Walking a minibinder across the surface of a methyltransferase

The target is methylated-DNA--protein-cysteine methyltransferase from Eubacteriales.

Target sequence: MTKREAATIFNKKKCMAGTPVGELELVEDGKGICSLSFGASSENGDVPEEETELLLEAKRQLLEYFAGERKQFELPLSLHGTEFQMRDWEALLAIPYGETRSYGEIAAAIGCPKGSRAVGMANRSNPVAIIVPCHRVIGADGSLTGYAGKNKALDIKAYLLKLEGVKL

Starting binder, an 88-residue minibinder: SPPPSSPELKEIIERLKELLKELREAKKSNDKEYKRAAKKYLKKIYKKAKQRYEKVAAEEGEEDEEIFDEIEALFEEIDDLLEEEDEQ

The predicted pose of the binder on its target:
């Protein structure tokens, strides 16, 4: 374990938020929101629970989003990944509320026009679900396949898109 | 003609099959500490295999559809095993 990795672990705090799609686990690292997952993640078992000012604000914005009252998140993010993942997640952040893009459109936008599958993989690795809006990427045929790799995740994706006014 | 990537993709498949086998063997152990340590180690190797696949898929992801489908099916199976909780 490097000194940097140890410092990051000690700075993390987490909390849970109850939403219409279930409990969400939020994690921040002193620099920004670094994780949002559906249900408690085993990777965050050692992260202390504490409702920091940032976590409380993130929870408030999420509840406003699910109430249909918020269309844009205004939260600092602390994202870490490969150069490709970072480009993908940045492109996801540019997708407006209520709009969708295909995997191919995102791949082209980030300079990798043959990279639709790689976009799908990067979207599955999205550390901050909903706020980094990977649910807004769908198949070119309109299919919802590929969101988080599970059938329950497809229900959540459909819920989020319907909440945003996307016609499926 | 598009460049061939089959040897690298086949190597990724073999690596993922080996990883899957190791995850299944670790799951059979009665030693909870060993299982947690093995799972943590195998997750690191899995992350590297996914990054290697990401690079190939970003450049050549529209060729040889069946081999990409096979790799992604292995990813799903490994993800399922990593999400399973140990039984008491």
């Amino acid at each position: 374990m490097t000194k940097r990795e140890a410092a990051t672990i000690f700075n993390k705090k987490k909390c849970m938020a109850g939403t219409p799609v279930g409990e969400l686990e939020l994690v921040e690292d002193g620099k920004g929101i670094c994780s949002l997952s559906f249900g408690a993640s085993s990777e965050n078992g050692d992260v202390p629970e504490e409702e920091t000012e940032l976590l409380l604000e993130a929870k408030r914005q999420l509840l406003e989003y699910f109430a249909g009252e918020r269309k844009q998140f205004e939260l600092p993010l602390s994202l870490h990944g490969t150069e490709f993942q970072m480009r993908d997640w940045e492109a996801l952040l540019a997708i407006p509320y209520g709009e969708t893009r295909s995997y191919g459109e995102i791949a082209a936008a980030i300079g990798c026009p043959k990279g639709s599958r790689a976009v799908g993989m990067a979207n599955r690795s999205n550390p901050v679900a909903i706020i980094v809006p990977c649910h807004r990427v769908i198949g070119a045929d309109g299919s919802l396949t590929g969101y988080a790799g599970k059938n329950k995740a497809l229900d959540i994706k459909a819920y989020l898109l319907k909440l945003e006014g996307v016609k499926l | 003609s598009p460049p061939p990537s089959s040897p690298e993709l086949k190597e990724i498949i073999e690596r993922l099959k080996e990883l899957l086998k190791e995850l299944r063997e670790a799951k059979k152990s009665n030693d909870k500490e060993y299982k947690r340590a093995a799972k943590k180690y195998l997750k690191k190797i899995y992350k590297k295999a996914k990054q290697r696949y990401e690079k190939v898929a970003a450049e050549e992801g529209e060729e040889d559809e069946e081999i990409f489908d096979e790799i992604e099916a292995l990813f799903e199976e490994i993800d399922d095993l990593l999400e399973e909780e140990d039984e008491q």

Every statement below about better or worse binding rests on a computed score for the interface, and the structures are computed too; nothing here has been measured.

The first variant carries the mutations K43F, K50Q and F68Y, with the starting binder as the reference. It is predicted to bind better and becomes the new reference. In helix 2 of the binder, K43 makes only slight contact with the target's E43, whereas F43 lies against it. Q50 keeps the contact that K50 had with the target's M121, and in helix 3 Y68 stays against the target's R117, as F68 did. Nearby, the binder's K40 gains a salt bridge with the target's D46, and E54 gains a hydrogen bond to Q85. The larger contact made by F43 may help, but the three mutations arrive together and can't be ranked.

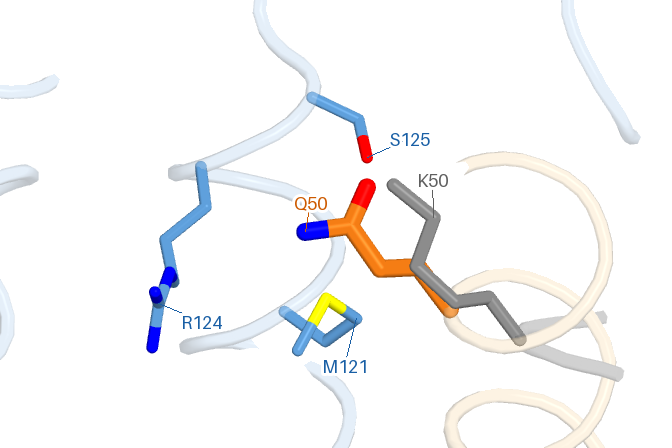
K50Q in the binder, with the old side chain in gray, the new one in orange, and the target's M121, R124 and S125 in blue. Only one of the repeated predictions is pictured each time, with dashes for its possible hydrogen bonds; some don't hold up in repeat predictions, and the text doesn't count them.

Next come Q51E, A57H, E65Y and Y68F. Predicted binding is reduced by a large margin, so the reference stays. In the reference, Q51 touches the target's T82, A57 sits against A118, and E65 and Y68 are both near R117. With all four changed, the model no longer settles on a binding position it can trust, so there are no new contacts to read. Y68F only restores the starting residue, which makes it an unlikely sole culprit. One plausible reason is size: histidine is much bulkier than the alanine that lies against A118.

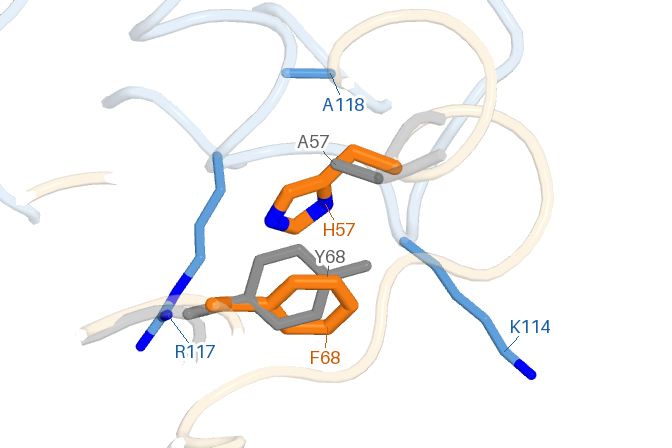
A57H and Y68F in the binder, with the target's K114, R117 and A118.

The following variant has two mutations in helix 2, R36L and A58M. It is predicted to bind better, and it replaces the reference. R36 has no steady partner, and L36 makes only a faint contact with the target's S42. At position 58, both the old alanine and the new methionine rest against the target's F84. Around them, the binder's Q50 gains a hydrogen bond to S125, Y53 reaches R117, and E54 exchanges its hydrogen bond to T82 for one to the backbone of A122. Methionine offers more apolar surface to an aromatic ring than alanine does, which may be part of the gain.

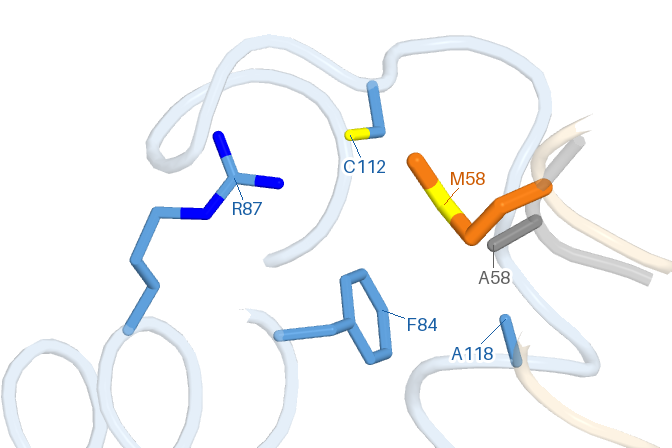
A58M in the binder, with the target's F84, R87, C112 and A118.

F43R, Q51K and Y53F are tried together on this new reference. The variant is predicted to bind worse and is set aside. On paper R43 looks attractive, since it forms a salt bridge with the target's E43 and a hydrogen bond to S42. K51 still touches T82. F53 keeps M121 but loses the contact Y53 had with R117. Elsewhere the binder's K40 lets go of D46, Q50 loses S125, and E54 trades its hydrogen bond to Q85 for one to T82. Perhaps the new charge pair at position 43 doesn't repay these losses; the contacts don't single out one mutation.

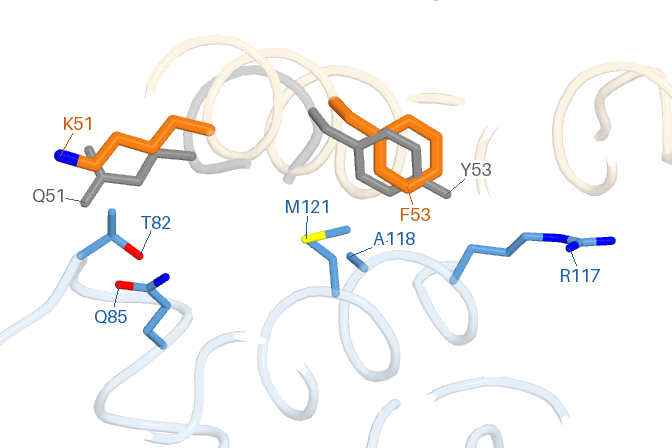
Y53F and Q51K in the binder, with the target's T82, Q85, R117, A118 and M121.

Another variant combines K40Y, A57L, E65Q and D79W. Its predicted binding is reduced, and the reference holds. K40 had a salt bridge with the target's D46, while Y40 lies against E43 instead. In helix 3, D79 had a salt bridge with R124, and W79 has only a weak contact with K150. The other two mutations add something: L57 touches both R117 and A118, and Q65 hydrogen-bonds to R117. The likeliest reason for the drop is the loss of two charge pairs, which these additions may not offset.

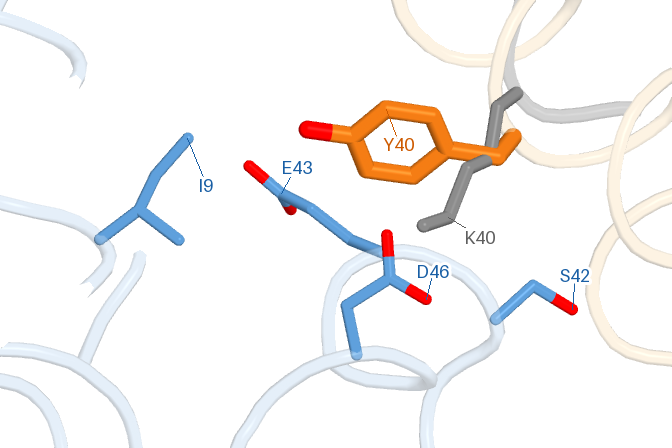
K40Y in the binder, with the target's I9, S42, E43 and D46.

The mutations K40E, E54K, E62A and E83A come next. Predicted binding is much worse, and the reference is unchanged. Before the change, K40 pairs with the target's D46, and E54 lies among Q85, M121 and A122, with hydrogen bonds to Q85 and to the backbone of A122. E62, in the loop between the binder's helices 2 and 3, touches G115 and R117 and hydrogen-bonds to the backbone of S116, R117 and A118. E83 has slight contact with G149 and K150. Afterwards no reliable docking is predicted. One reason could be K40E, which sets a negative charge where the target already has the acids E43 and D46.

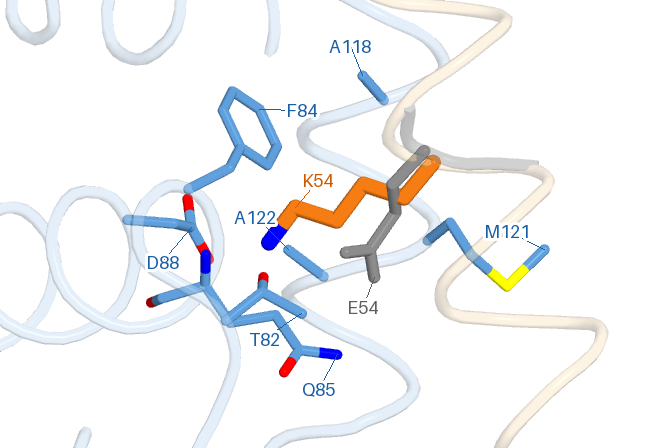
E54K in the binder, laid onto the earlier design's pose, with the target's T82, F84, Q85, D88, A118, M121 and A122.

Here the reference takes E54M, E62A, D69Y and D86N. The variant is predicted to bind far worse and goes no further. This time the complex can still be read. M54 gives up the hydrogen bonds of E54 but lies against the target's F84, Q85, A118, M121 and A122. N86 gains contact with S41 and a hydrogen bond to the backbone of S42. Around R117 the picture is poorer: A62 makes only a slight contact, and Y69 replaces the salt bridge of D69 with a glancing touch. Losing two acids beside a positively charged arginine is a reasonable explanation, though not a proven one.

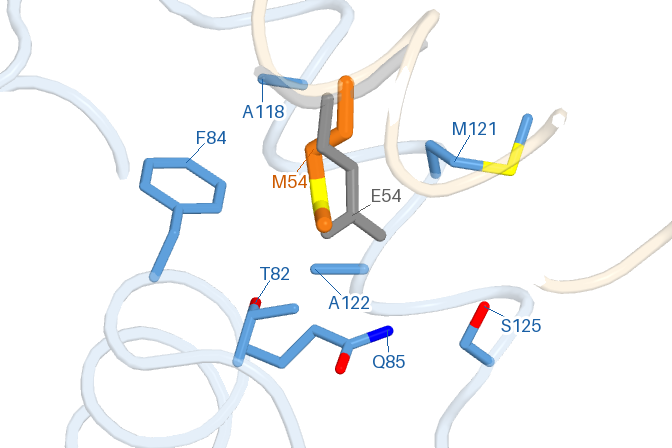
E54M in the binder, with the target's T82, F84, Q85, A118, M121, A122 and S125.

F43A, D69S, E72D and E76Q make up the next variant. It is predicted to bind worse, so the reference stays. A43 has no steady contact, where F43 lay against the target's E43. In helix 3, S69 loses the salt bridge to R117, while D72, a shorter acid than E72, keeps its own. Q76 gains a hydrogen bond to the backbone of G149, and E65 gains a salt bridge with R117. The binder's K40 and Q50 lose their partners D46 and S125. Perhaps the contact surface given up at position 43 matters most, but nothing isolates it.

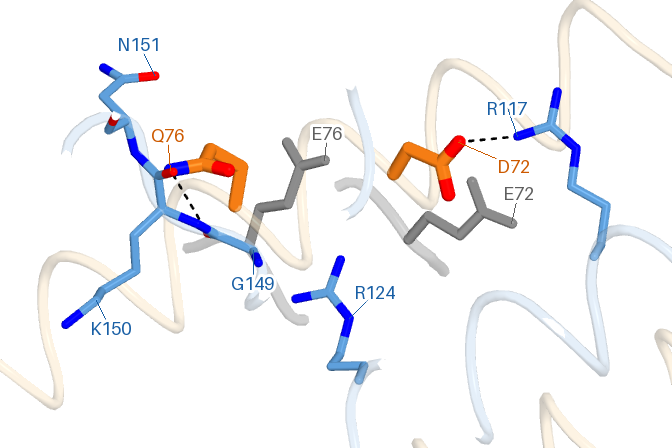
E76Q and E72D in the binder, with the target's R117, R124, G149, K150 and N151.

Now Y46W, Q51L, Y53K and E65Y are changed at once. Predicted binding falls sharply, and the variant is dropped. In the reference, Y46 grazes the target's R124, Q51 touches T82, Y53 lies against R117 and M121, and E65 is close to R117. The new model has no dependable binding position. A likely contributor is Y53K, which puts a positive charge near the positive R117 and removes an aromatic ring from M121.

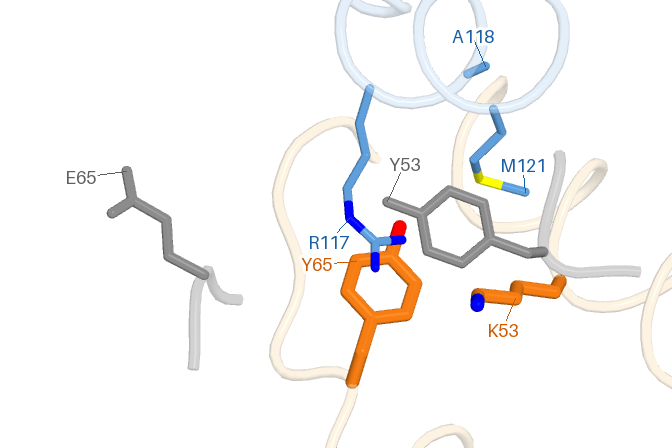
Y53K and E65Y in the binder, with the target's R117, A118 and M121.

S5D, K39Y, K40Q and E59D follow. Predicted binding is improved, and this variant becomes the reference. Positions 5 and 59 have no steady contact with the target before or after. Y39 stays against the target's S42, as K39 did. Q40 gives up the salt bridge to D46 but hydrogen-bonds both to D46 and to the backbone of E43. At the end of helix 3, the unchanged D86 now reaches the target's A40 and S41 and hydrogen-bonds to the backbone of S42. Glutamine's polar, uncharged side chain can serve two polar partners at once, which may be why it suits position 40.

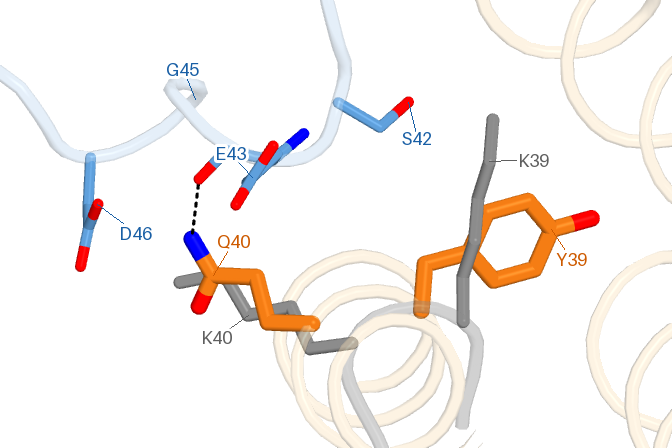
K40Q and K39Y in the binder, with the target's S42, E43, G45 and D46.

The new reference is then given E62Q, D80G and E85F. The variant is predicted to bind worse, and the reference remains. E62 had touched the target's G115, S116 and R117 and hydrogen-bonded to three backbone positions there; Q62 has no steady contact. D80 has none before or after, and position 85 only grazes S42 either way. The binder's K47 also loses its salt bridge with the target's E43. Since glutamine is nearly the same size as glutamate, the missing negative charge near R117 is a sensible suspect, although D80G might also loosen helix 3.

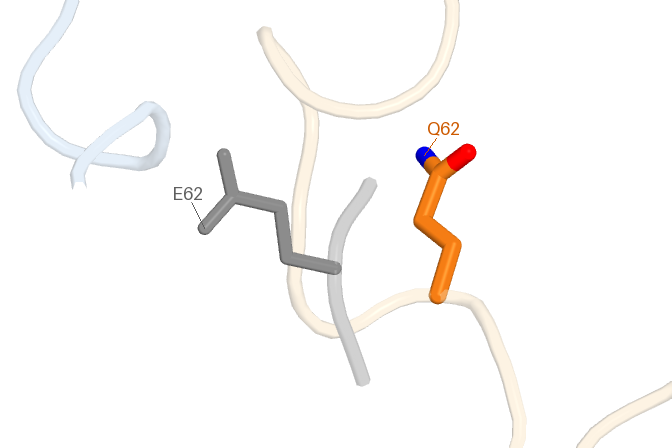
E62Q in the binder, with the old binder laid onto the new pose and no target residue close enough to be drawn.

Y46F, Y68K and D86E are the next mutations. Predicted binding is far worse, and nothing is carried forward. F46 loses the slight contact Y46 had with the target's R124. K68 still lies along R117. E86 keeps S41 and the hydrogen bond to the backbone of S42, but loses A40 and the hydrogen bond to the side chain of S42. The binder's Y39 also comes away from S42. The clearest chemical objection is to Y68K, which brings a positive charge up against the positive R117.

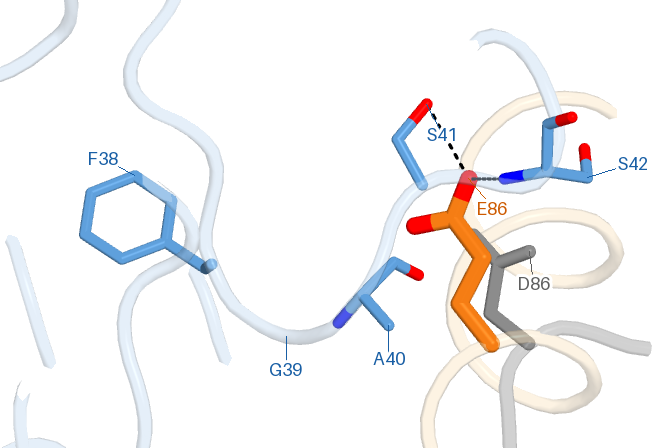
D86E in the binder, with the target's F38, G39, A40, S41 and S42.

The next variant holds K32A, Q51A, E62P and L82M. It is predicted to bind worse, leaving the reference in place. Positions 32 and 82 have no steady contact in either version. A51 loses the target's T82, and P62 loses every contact E62 had with G115, S116, R117 and A118. The binder's E60 gains a backbone-to-backbone hydrogen bond with K114, but L36, Y39 and Q40 each lose a contact at the other end of helix 2. Proline can't offer the acidic group that E62 had, and this may account for much of the drop.

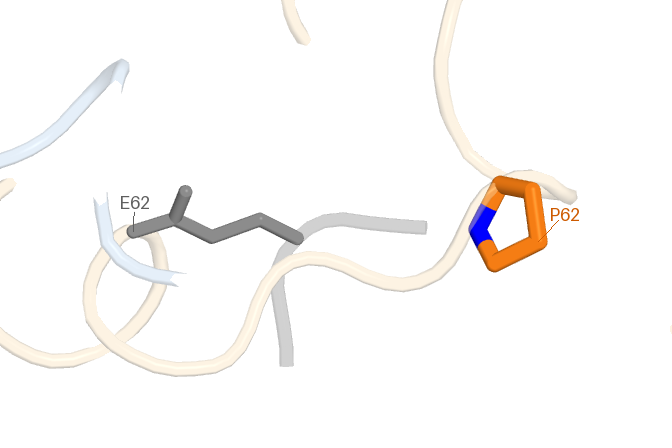
E62P in the binder, with the old binder laid onto the new pose and no target residue close enough to be drawn.

Two charge reversals in helix 2, K47E and E54K, are tested as a pair. The variant is predicted to bind far worse, and the reference is kept. K47 had a salt bridge with the target's E43. E54 lay among F84, Q85, M121 and A122, with hydrogen bonds to Q85 and to the backbone of A122. No trustworthy complex is predicted once both are reversed. With K47E, two negative charges would face each other, a probable cause, but the effect of E54K can't be separated from it.

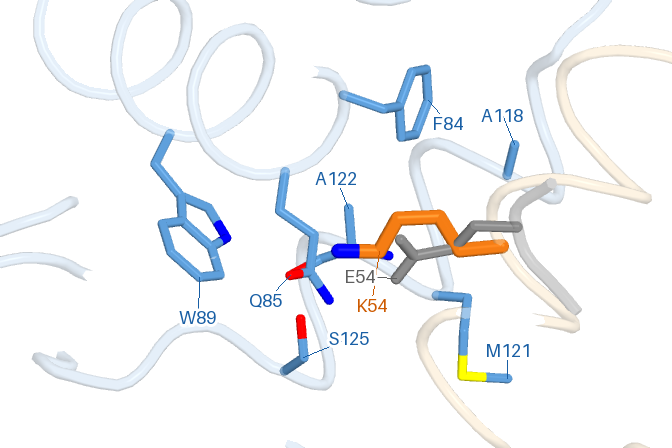
E54K in the binder, laid onto the earlier design's pose, with the target's F84, Q85, W89, A118, M121, A122 and S125.

K44R and E85M come next. Predicted binding is reduced, and the reference stands. Neither site does much at the interface: position 44 has no steady contact with either residue, and E85 had only grazed the target's S42, a touch that M85 loses. Other contacts shift, with the binder's L36, Y39 and Q40 losing G45, S42 and the backbone of E43 respectively. These shifts go with the drop, but the contacts don't show why such modest mutations would cause them.

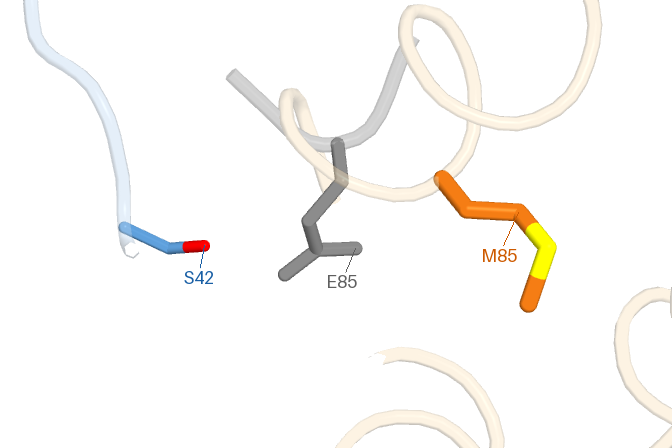
E85M in the binder, with the target's S42.

E54D, D86W and E87D are now introduced together. The variant is predicted to bind much worse and is discarded. D54 keeps only faint contact with the target's T82, F84 and Q85, and the hydrogen bonds of E54 are gone. W86 loses the hydrogen bonds D86 made to S42 and merely brushes that residue. D87, in the loop at the binder's end, loses the salt bridge E87 had with K152. At positions 54 and 87 the charge is unchanged but the side chain is shorter, so reach is a fair explanation there.

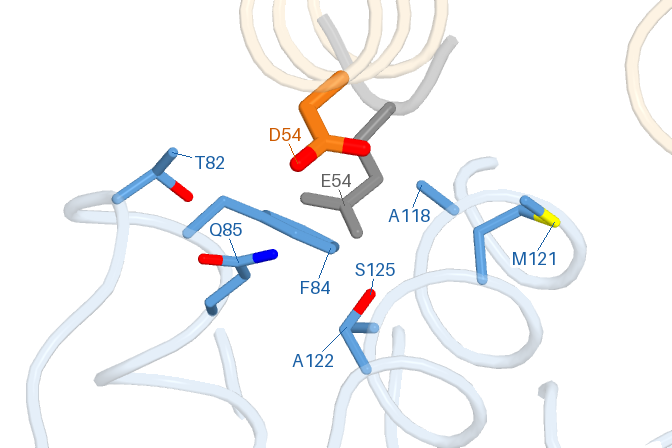
E54D in the binder, with the target's T82, F84, Q85, A118, M121, A122 and S125.

K32A, K44R, E54I and E87Y are applied next. This variant is predicted to bind better and becomes the reference. Positions 32 and 44 still have no steady contact. I54 gives up the hydrogen bonds of E54 but stays against the target's F84, Q85, M121 and A122. Y87 exchanges the salt bridge with K152 for contact with F38 and G39 and a hydrogen bond to the backbone of F38. The probable reason is that isoleucine is apolar, like much of its surroundings, though Y87 may contribute as much.

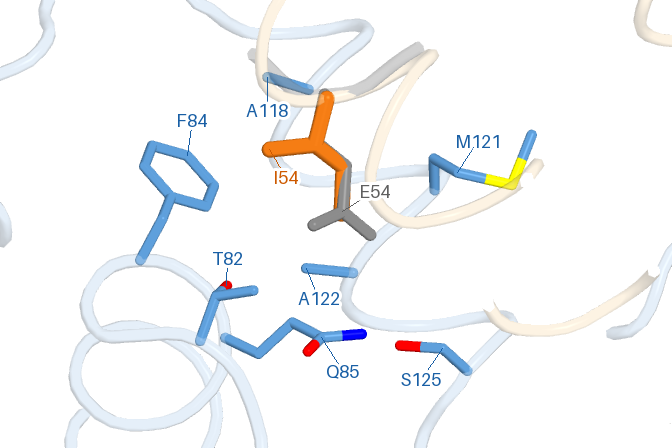
E54I in the binder, with the target's T82, F84, Q85, A118, M121, A122 and S125.

Y46P, E62L, D79N and Y87F are the mutations in the next variant. Predicted binding is far worse, so the reference is retained. Before the change, Y46 grazes the target's R124, E62 holds the stretch from G115 to A118, D79 has a salt bridge with R124 and touches K150, and Y87 lies on F38 and G39. Afterwards the model finds no convincing way to dock the binder. Proline tends to break helices, and position 46 is within helix 2, so Y46P alone might be enough; E62L and D79N also remove acids that face arginines.

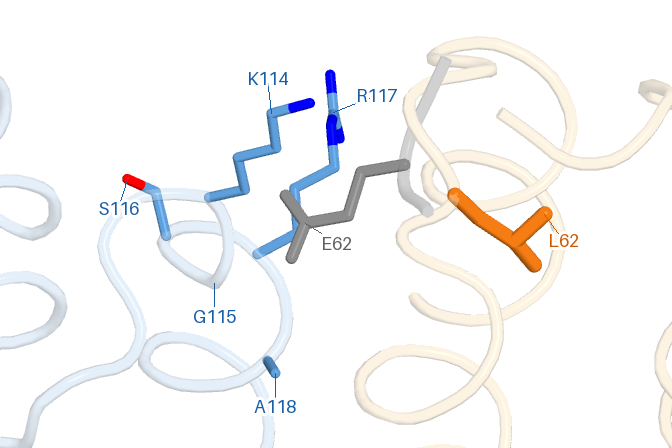
E62L in the binder, with the target's K114, G115, S116, R117 and A118.

That was the last variant, and the best design overall is the one that introduced E54I and E87Y. It is predicted to bind far better than the starting binder, with a confidently modelled interface.

Final binder sequence: SPPPDSPELKEIIERLKELLKELREAKKSNDAEYKLAAYQYLFRIYKKAQQRYIKVAMDEGEEDEEIYDEIEALFEEIDDLLEEEDYQ

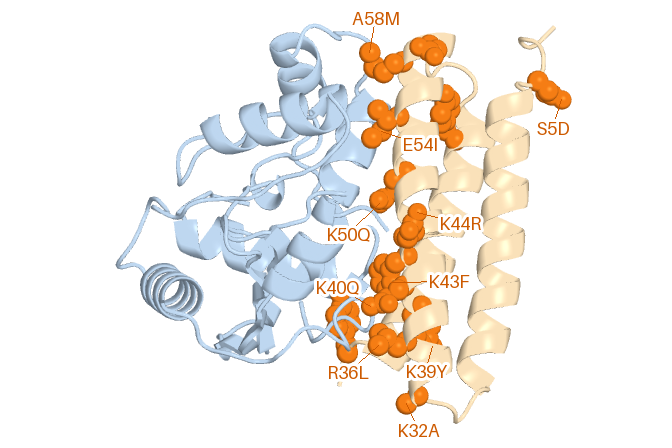
The whole final complex, with the target in pale blue, the binder in pale orange, and the side chains that differ from the starting binder as orange spheres.

What does this target want from a binder? The predictions favor an apolar patch in the middle of helix 2, where I54 and M58 lie against the target's F84, A118, M121 and A122. Position 54 also tolerated glutamate, but both variants with lysine there and the one with aspartate did far worse. M54 made similar contacts in a variant that failed alongside other losses, so it remains unsettled. Y53 belongs to this region too, touching M121 and R117, and A57 is best left small on present evidence.

Around the target's R117, the predictions favor acids: E62, D69 and E72, with the aromatic Y68 beside them. All five variants that replaced E62, with alanine (twice), glutamine, proline or leucine, did worse, though always in company with other mutations. D79 plays a similar part beside R124. Lysine at positions 53 or 68 is best avoided.

Along the target's loop from S41 to D46, the favored set is Y39, Q40, F43 and K47, with D86 hydrogen-bonding to S42. An acid at position 40 or 47 would face the target's own acids, and both variants that tried one did far worse. Y87 adds contact with F38 and G39. Finally, helix 2 should be kept free of proline, and a new contact shouldn't be trusted by itself: R43 gained a salt bridge in a variant that was still predicted to bind worse. Because mutations were nearly always grouped, these are preferences to test one at a time, not settled rules.